Researcher: One glutamate stands out at this site, midway along a helix that mixes leucines with charged side chains. It belongs to our target, a MarR family winged helix-turn-helix transcriptional regulator from Clostridia.

The target sequence is: MWEPDEQLLWVLKKLNMDAELLMNRVYEDMGLTAAQGAVLLFILEYPDGTLCSTNIHRILGVARPTVSGLLKRLREKGYIEFRPGPKDDRQKIILVTPRARLLKEALDLRMLEMEHRVLNGITPRDEQTLRSCFRQMDRNLRACRNIYG

The starting binder, an 88-residue minibinder, is: SESEERAERLIDIIERRLERLRRRVARELRRYDRDERAELLEALDEVEDSYIEFLRRIFRDNGFDEELFRRAARIVRERFRAIRRLAA

Co-folded model of the target and the binder:
Amino acid sequence: MWEPDEQLLWVLKKLNMDAELLMNRVYEDMGLTAAQGAVLLFILEYPDGTLCSTNIHRILGVARPTVSGLLKRLREKGYIEFRPGPKDDRQKIILVTPRARLLKEALDLRMLEMEHRVLNGITPRDEQTLRSCFRQMDRNLRACRNIYG
Amino acid sequence: SESEERAERLIDIIERRLERLRRRVARELRRYDRDERAELLEALDEVEDSYIEFLRRIFRDNGFDEELFRRAARIVRERFRAIRRLAA
């Protein structure tokens, strides 16, 4: 899969790609396409009532027809509902359902199980060190982004 | 033993997750109508089953003894019973 002398940033990229493939399989088991799962998880990060049909495409950086189709599918599956906006009935406020909230819990359990398998052979002490290193790398990457961009 | 310590750590993680779930359910019940509450209760059954199956797989894969599994499963069931009582 990777070479022992491969640079850490390339290793990180490859690990992320493999993790995303695992995530996509979990989405499929739950009856969602990868795009539907990604949009639903994104919506779940926001407080209820803060996203609407007209602003979510800008936040996601995705075309309006694509997002509209994904939202329609999520509503059909019972994960979200629409309510009319306070000043414009055509502006649909996005609300998550209890089913969506509990889907997130089931997803987190599947991720915890996969994490257990991925970390097999790594001691709790090494895991703690790894987490500390990731936090420092996160800070460094944010600093680099501020310099270059 | 080391095996028992690993099992206890897992149980502790699960208890922390279930306490967070309880708090979220308590907040959301204030906003739910009767149909949404019924949907929540059905979904809680599915999540509880997921926790029990997760425990069964992890305990089997690590060779933890059956008594530890039964204790962990009892903790999960008791936590979910408490969560369901919030909707009563």

How do they meet?

Modeller: Every structure and binding effect here is predicted; none is measured. That residue is the target's Glu105, met by binder Arg17 and Arg24 from helix 1 and Tyr51 from helix 2. Helix 2 runs along the target from Pro98 to Arg117. Each mutant is compared with the parent, the best design so far.

Researcher: Is predicted binding better after E28L, or not?

Modeller: Better, yes, and this mutant becomes the parent. In helix 1, Glu28 forms a salt bridge with the target's Arg101. Leucine gives that up but still lies against the arginine, whose long hydrocarbon stem may suit a nonpolar neighbour. Binder Glu36 and Glu39 also settle against target Pro98.

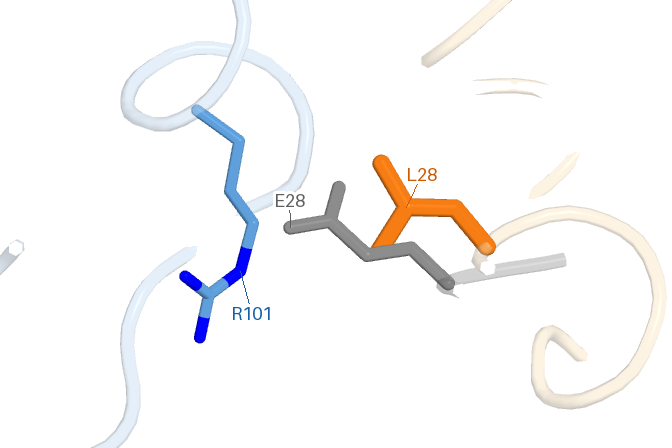
E28L beside target Arg101, with the old side chain gray, the new one orange and target residues blue. Throughout, dashed lines are the polar contacts of just the one model drawn; the discussion ignores those that don't recur across predictions.

Researcher: What's the predicted effect of F54H?

Modeller: Negative, strongly. Phe54, in helix 2, rests against the target's Leu109, Leu112 and Glu113. With histidine, no reliable bound arrangement emerges. A smaller, more polar ring probably covers those leucines poorly.

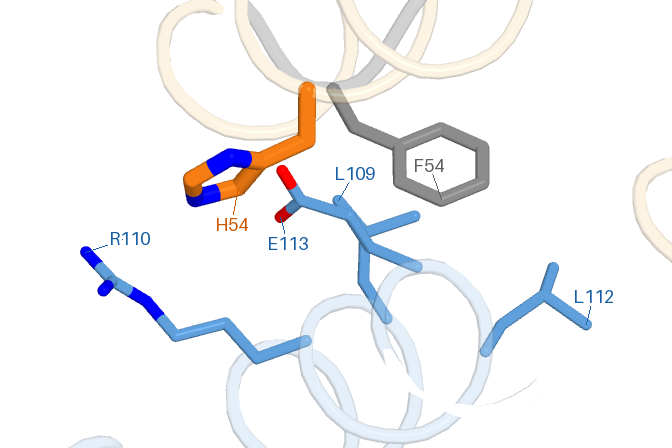
F54H with target Leu109, Arg110, Leu112 and Glu113.

Researcher: Say whether E36Y raises predicted binding.

Modeller: It doesn't; it lowers it. Both glutamate and tyrosine touch target Pro98 from this spot early in helix 2, but the mutant loses the contact between binder Leu28 and target Arg101. The bulky ring may shift this end of the interface.

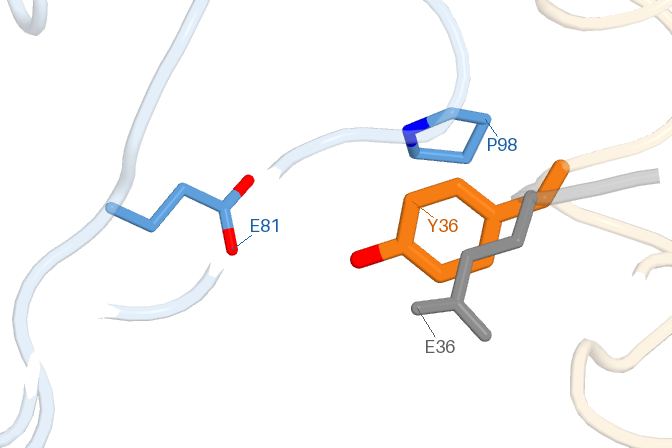
E36Y with target Glu81 and Pro98.

Researcher: Is binding expected to improve with L21F and D61F together?

Modeller: Yes, and both enter the parent. In helix 1, Leu21 only grazes the target's Leu102 and Glu105, while phenylalanine lies firmly against them. In helix 2, Asp61 pairs with target Arg117 but sits near the like charge of Glu113; phenylalanine instead contacts the target's His116, Arg117 and Asn120. Broader coverage and less repulsion could both help, but neither change can take the credit alone.

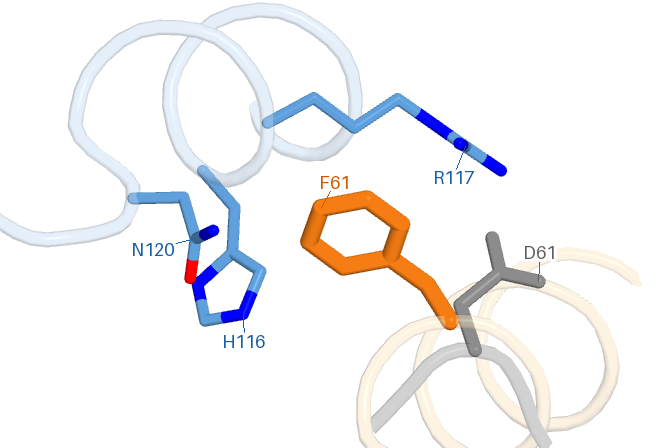
D61F with target His116, Arg117 and Asn120.

Researcher: What's the modelled effect of I13P with R57N?

Modeller: Strongly negative, with no dependable complex predicted. Ile13 makes no lasting target contact, but proline lacks the backbone hydrogen that helices rely on and could disrupt helix 1. Asparagine cannot keep the salt bridge from Arg57, in helix 2, to target Glu113. Either change could be responsible.

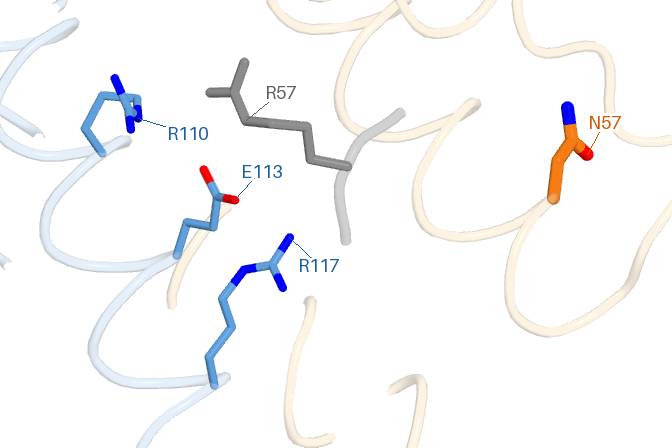
R57N laid onto the parent's pose, with target Arg110, Glu113 and Arg117.

Researcher: Does F54Y raise predicted binding?

Modeller: It does, and it is carried forward. Tyrosine keeps phenylalanine's contacts with the target's Leu109, Leu112 and Glu113. Elsewhere, binder Ala43 and Val47 reach target Leu103, and binder Ser50 gains a hydrogen bond to target Arg110. The added hydroxyl shows no hydrogen bond of its own, so the gain may come from how helix 2 sits. Unlike histidine, tyrosine preserves the six-membered ring.

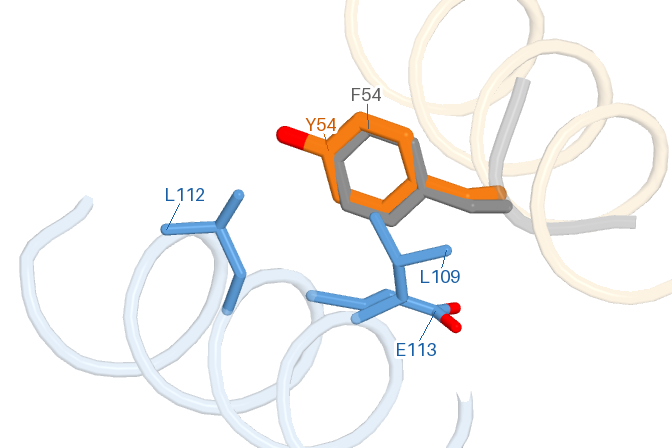
F54Y with target Leu109, Leu112 and Glu113.

Researcher: Is predicted binding better after R57D, or not?

Modeller: Not. It's far worse, and the parent stays. Aspartate still touches target Glu113, but the salt bridge becomes a meeting of negative charges. The Leu103 and Arg110 contacts just gained on the target also go. This lone change suggests that position 57 needs its positive charge.

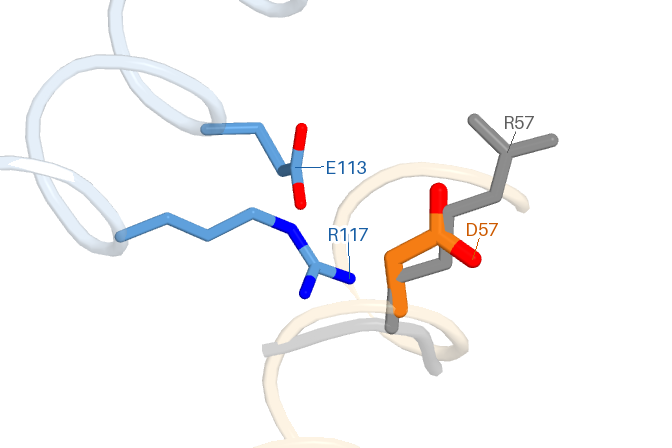
R57D with target Glu113 and Arg117.

Researcher: What do the predictions make of E39I with E67R?

Modeller: The effect is sharply negative. Glu39, in helix 2, lies against the target's oppositely charged Arg99, while isoleucine only brushes Arg99 and Pro98. Position 67, in helix 3, has no stable target contact with either side chain. The weakened Arg99 contact is a plausible cause, though reversing the charge at 67 may matter too.

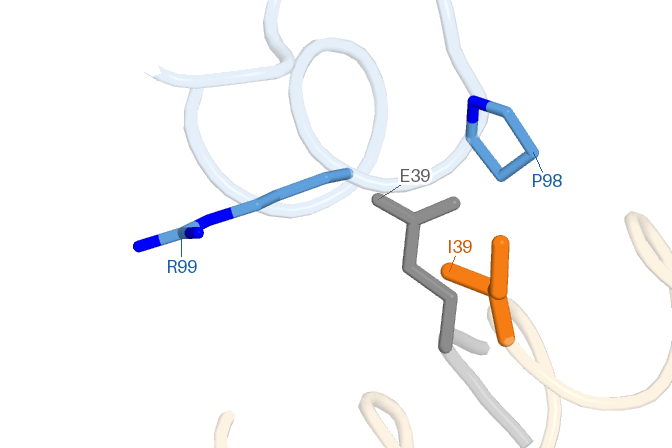
E39I with target Pro98 and Arg99.

Researcher: Say whether R6E raises modelled binding.

Modeller: It doesn't; it lowers it. Neither side chain holds a target contact from this position early in helix 1. Farther off, binder Leu28 loses target Leu102, and binder Ala43 and Glu46 lose Leu103. The contacts don't explain how the change reaches that far.

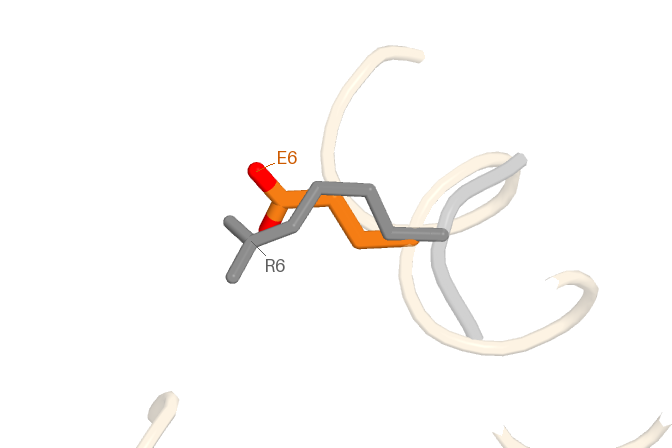
R6E, with no target residue close enough to draw.

Researcher: Is binding predicted to be better after E46K?

Modeller: No, it's worse. From helix 2, Glu46 forms a salt bridge with target Arg99 and leans on Leu103. Lysine keeps neither contact, and binder Glu39 loses Arg99 as well. A positive side chain is presumably a poor partner for that arginine.

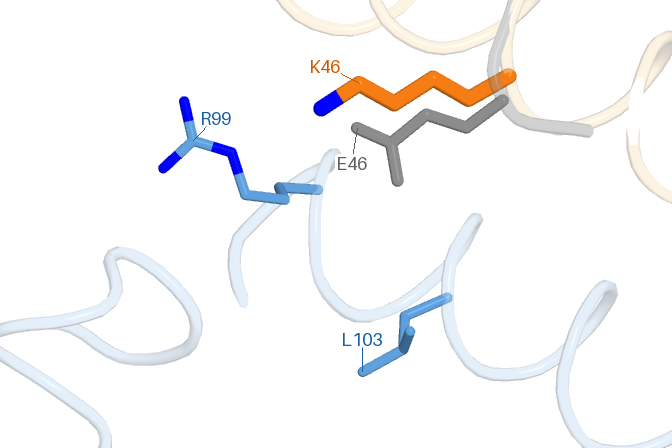
E46K with target Arg99 and Leu103.

Researcher: What's the predicted effect of V47I?

Modeller: Negative, and by a lot. Val47 sits mid-helix 2 against the target's Leu103 and Glu105. Isoleucine keeps Glu105 but trades Leu103 for Leu102, while binder Leu28 loses Leu102 and binder Leu40 loses target Pro98. The fit may be too tight for even one extra carbon.

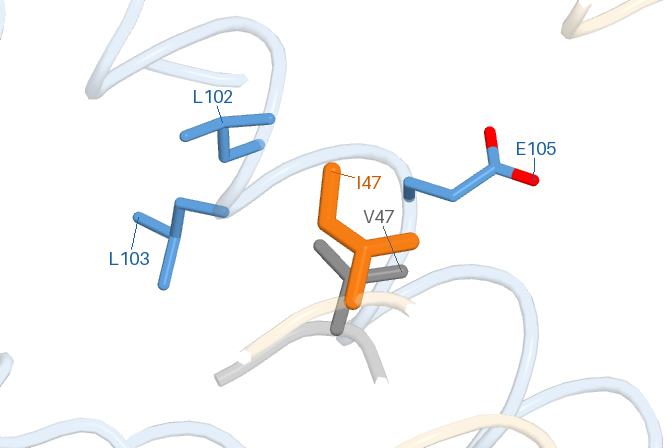
V47I with target Leu102, Leu103 and Glu105.

Researcher: Does A43L raise binding in the predictions?

Modeller: No, it lowers it. Ala43, a turn earlier in helix 2, nestles among the target's Arg99, Leu102 and Leu103. Leucine reaches Pro98 but gives up Leu103, and binder Glu39 and Leu40 lose their respective contacts with target Arg99 and Pro98. A small side chain probably lets the helices approach more closely.

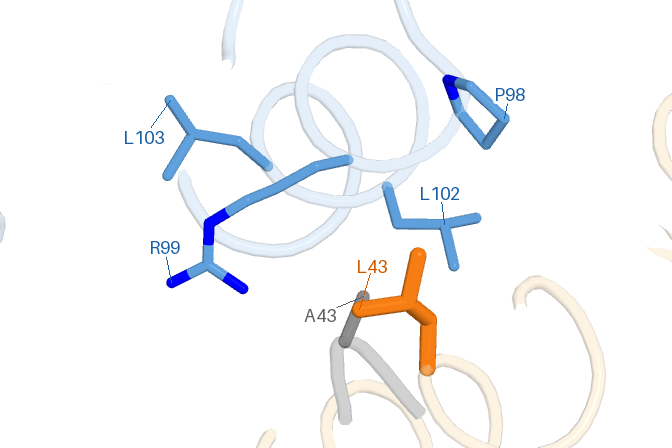
A43L with target Pro98, Arg99, Leu102 and Leu103.

Researcher: Is predicted binding better after L28E with E39I, or not?

Modeller: Not. It's much worse. The parent's Leu28 contacts the target's Arg101 and Leu102; the restored glutamate hardly reaches Arg101 and forms no salt bridge. Isoleucine at 39 again only skims target Arg99. This agrees with the earlier preference for leucine at 28, though the two changes can't be separated.

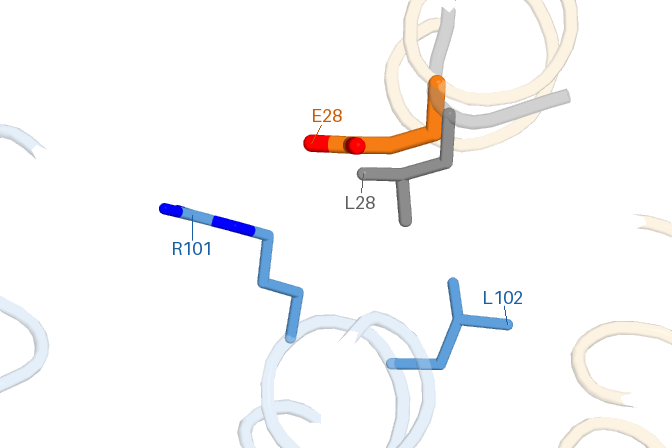
L28E with target Arg101 and Leu102.

Researcher: What's the computed effect of R9A?

Modeller: Negative. Arg9, in helix 1, has no persistent target contact in the parent, and neither does alanine. The mutant loses the salt bridge from binder Arg31 to target Asp48, along with contacts on the target's Leu102 and Leu103. Why is unclear from the contacts.

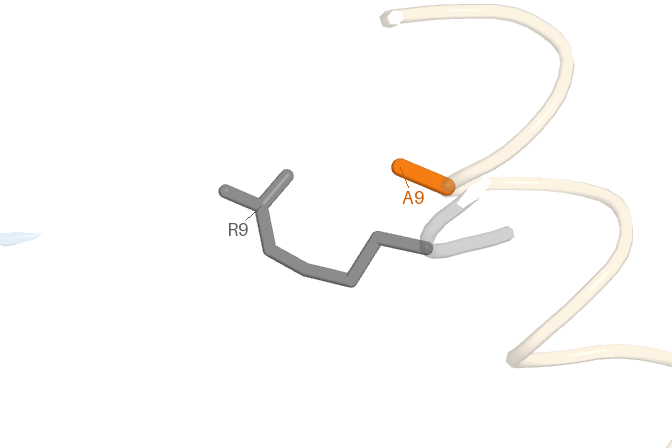
R9A, with no target residue near enough to show.

Researcher: Say whether E46A raises predicted binding.

Modeller: It doesn't; it lowers it. Alanine gives up both the salt bridge to target Arg99 and the contact with Leu103. Since a neutral residue loses ground here as lysine does, repulsion is unlikely to be the whole story: glutamate itself seems to contribute.

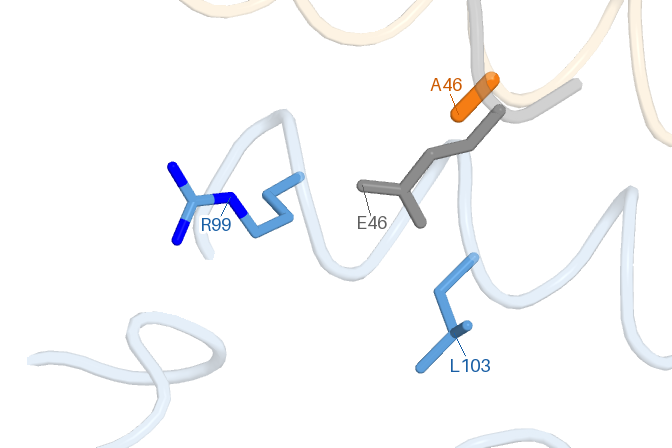
E46A with target Arg99 and Leu103.

Researcher: Is binding expected to be better after R24F with E39I?

Modeller: No, worse. In helix 1, phenylalanine exchanges Arg24's salt bridge to target Glu105 for contact with the target's Arg101 and Leu102, while Ile39 loses touch with target Arg99. The ring apparently doesn't offset the losses. Every mutant with E39I falls behind, but it never appears alone, so its share is uncertain.

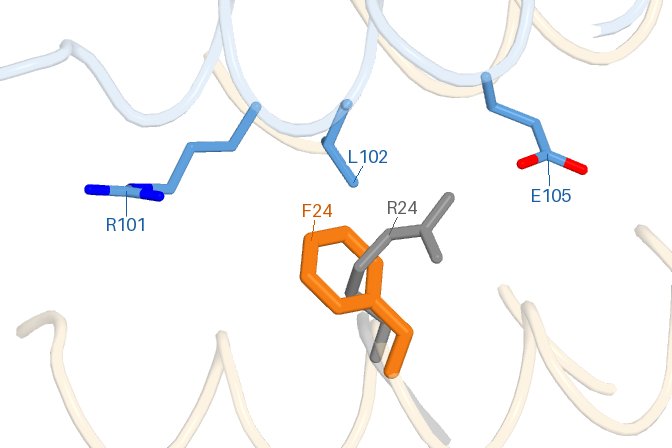
R24F with target Arg101, Leu102 and Glu105.

Researcher: What's the predicted effect of R57Y?

Modeller: Heavily negative. Arg57 both lies along target Glu113 and pairs with its charge, and with tyrosine no convincing complex appears. Tyrosine is large but neutral, so bulk and the mere absence of repulsion seem insufficient.

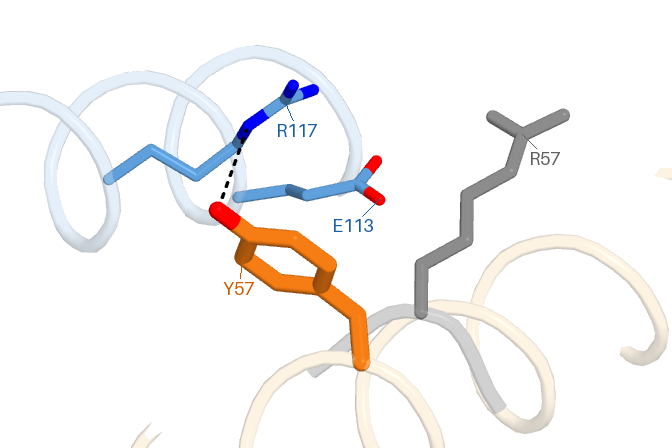
R57Y with target Glu113 and Arg117.

Researcher: Do Y32M and R57E together raise modelled binding?

Modeller: They don't; they lower it greatly, leaving no trustworthy bound arrangement. Methionine removes the ring of Tyr32, which rests on target Pro98 from the loop after helix 1. Glutamate at 57 would face target Glu113 with a like charge. That fits the R57D result, but leaves the effect of Y32M unknown.

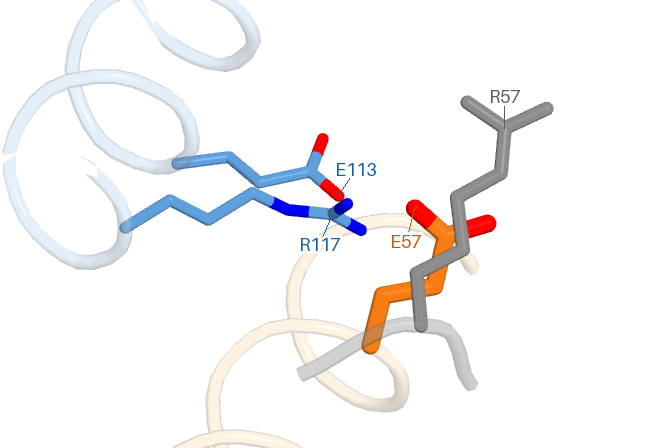
R57E with target Glu113 and Arg117.

Researcher: Which design is best overall?

Modeller: The one carrying E28L, L21F, D61F and F54Y. It is predicted to bind far better than the start, with a confidently modelled interface.

Its sequence is: SESEERAERLIDIIERRLERFRRRVARLLRRYDRDERAELLEALDEVEDSYIEYLRRIFRFNGFDEELFRRAARIVRERFRAIRRLAA

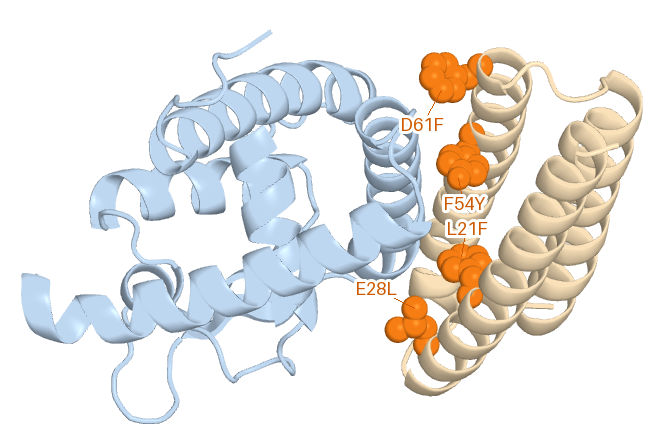
The final complex, with the target pale blue, the binder pale orange and side chains that differ from the start as orange spheres.

Researcher: So what does this target want from a binder?

Modeller: The predictions favor nonpolar coverage of its leucine-rich helix, with matching charges alongside. On the binder, that means leucine at 28 by target Arg101 and Leu102, and a six-membered ring at 54, preferably tyrosine, over target Leu109 and Leu112. Phenylalanines at 21 and 61 are favored as a pair. Binder Ala43 and Val47 do best staying small beside target Leu103.

For charge, they favor binder Arg57 opposite target Glu113 and binder Glu46 opposite target Arg99, with weaker evidence for keeping binder Glu39. Binder Arg17, Arg24 and Tyr51 surround target Glu105 in both the starting and final designs, though none is changed alone.

They disfavor extra bulk at binder positions 36, 43 and 47, histidine at 54, and neutral or reversed charges at 46 and 57. They also favor keeping binder Arg6 and Arg9, so a residue without steady target contact is not necessarily free to change.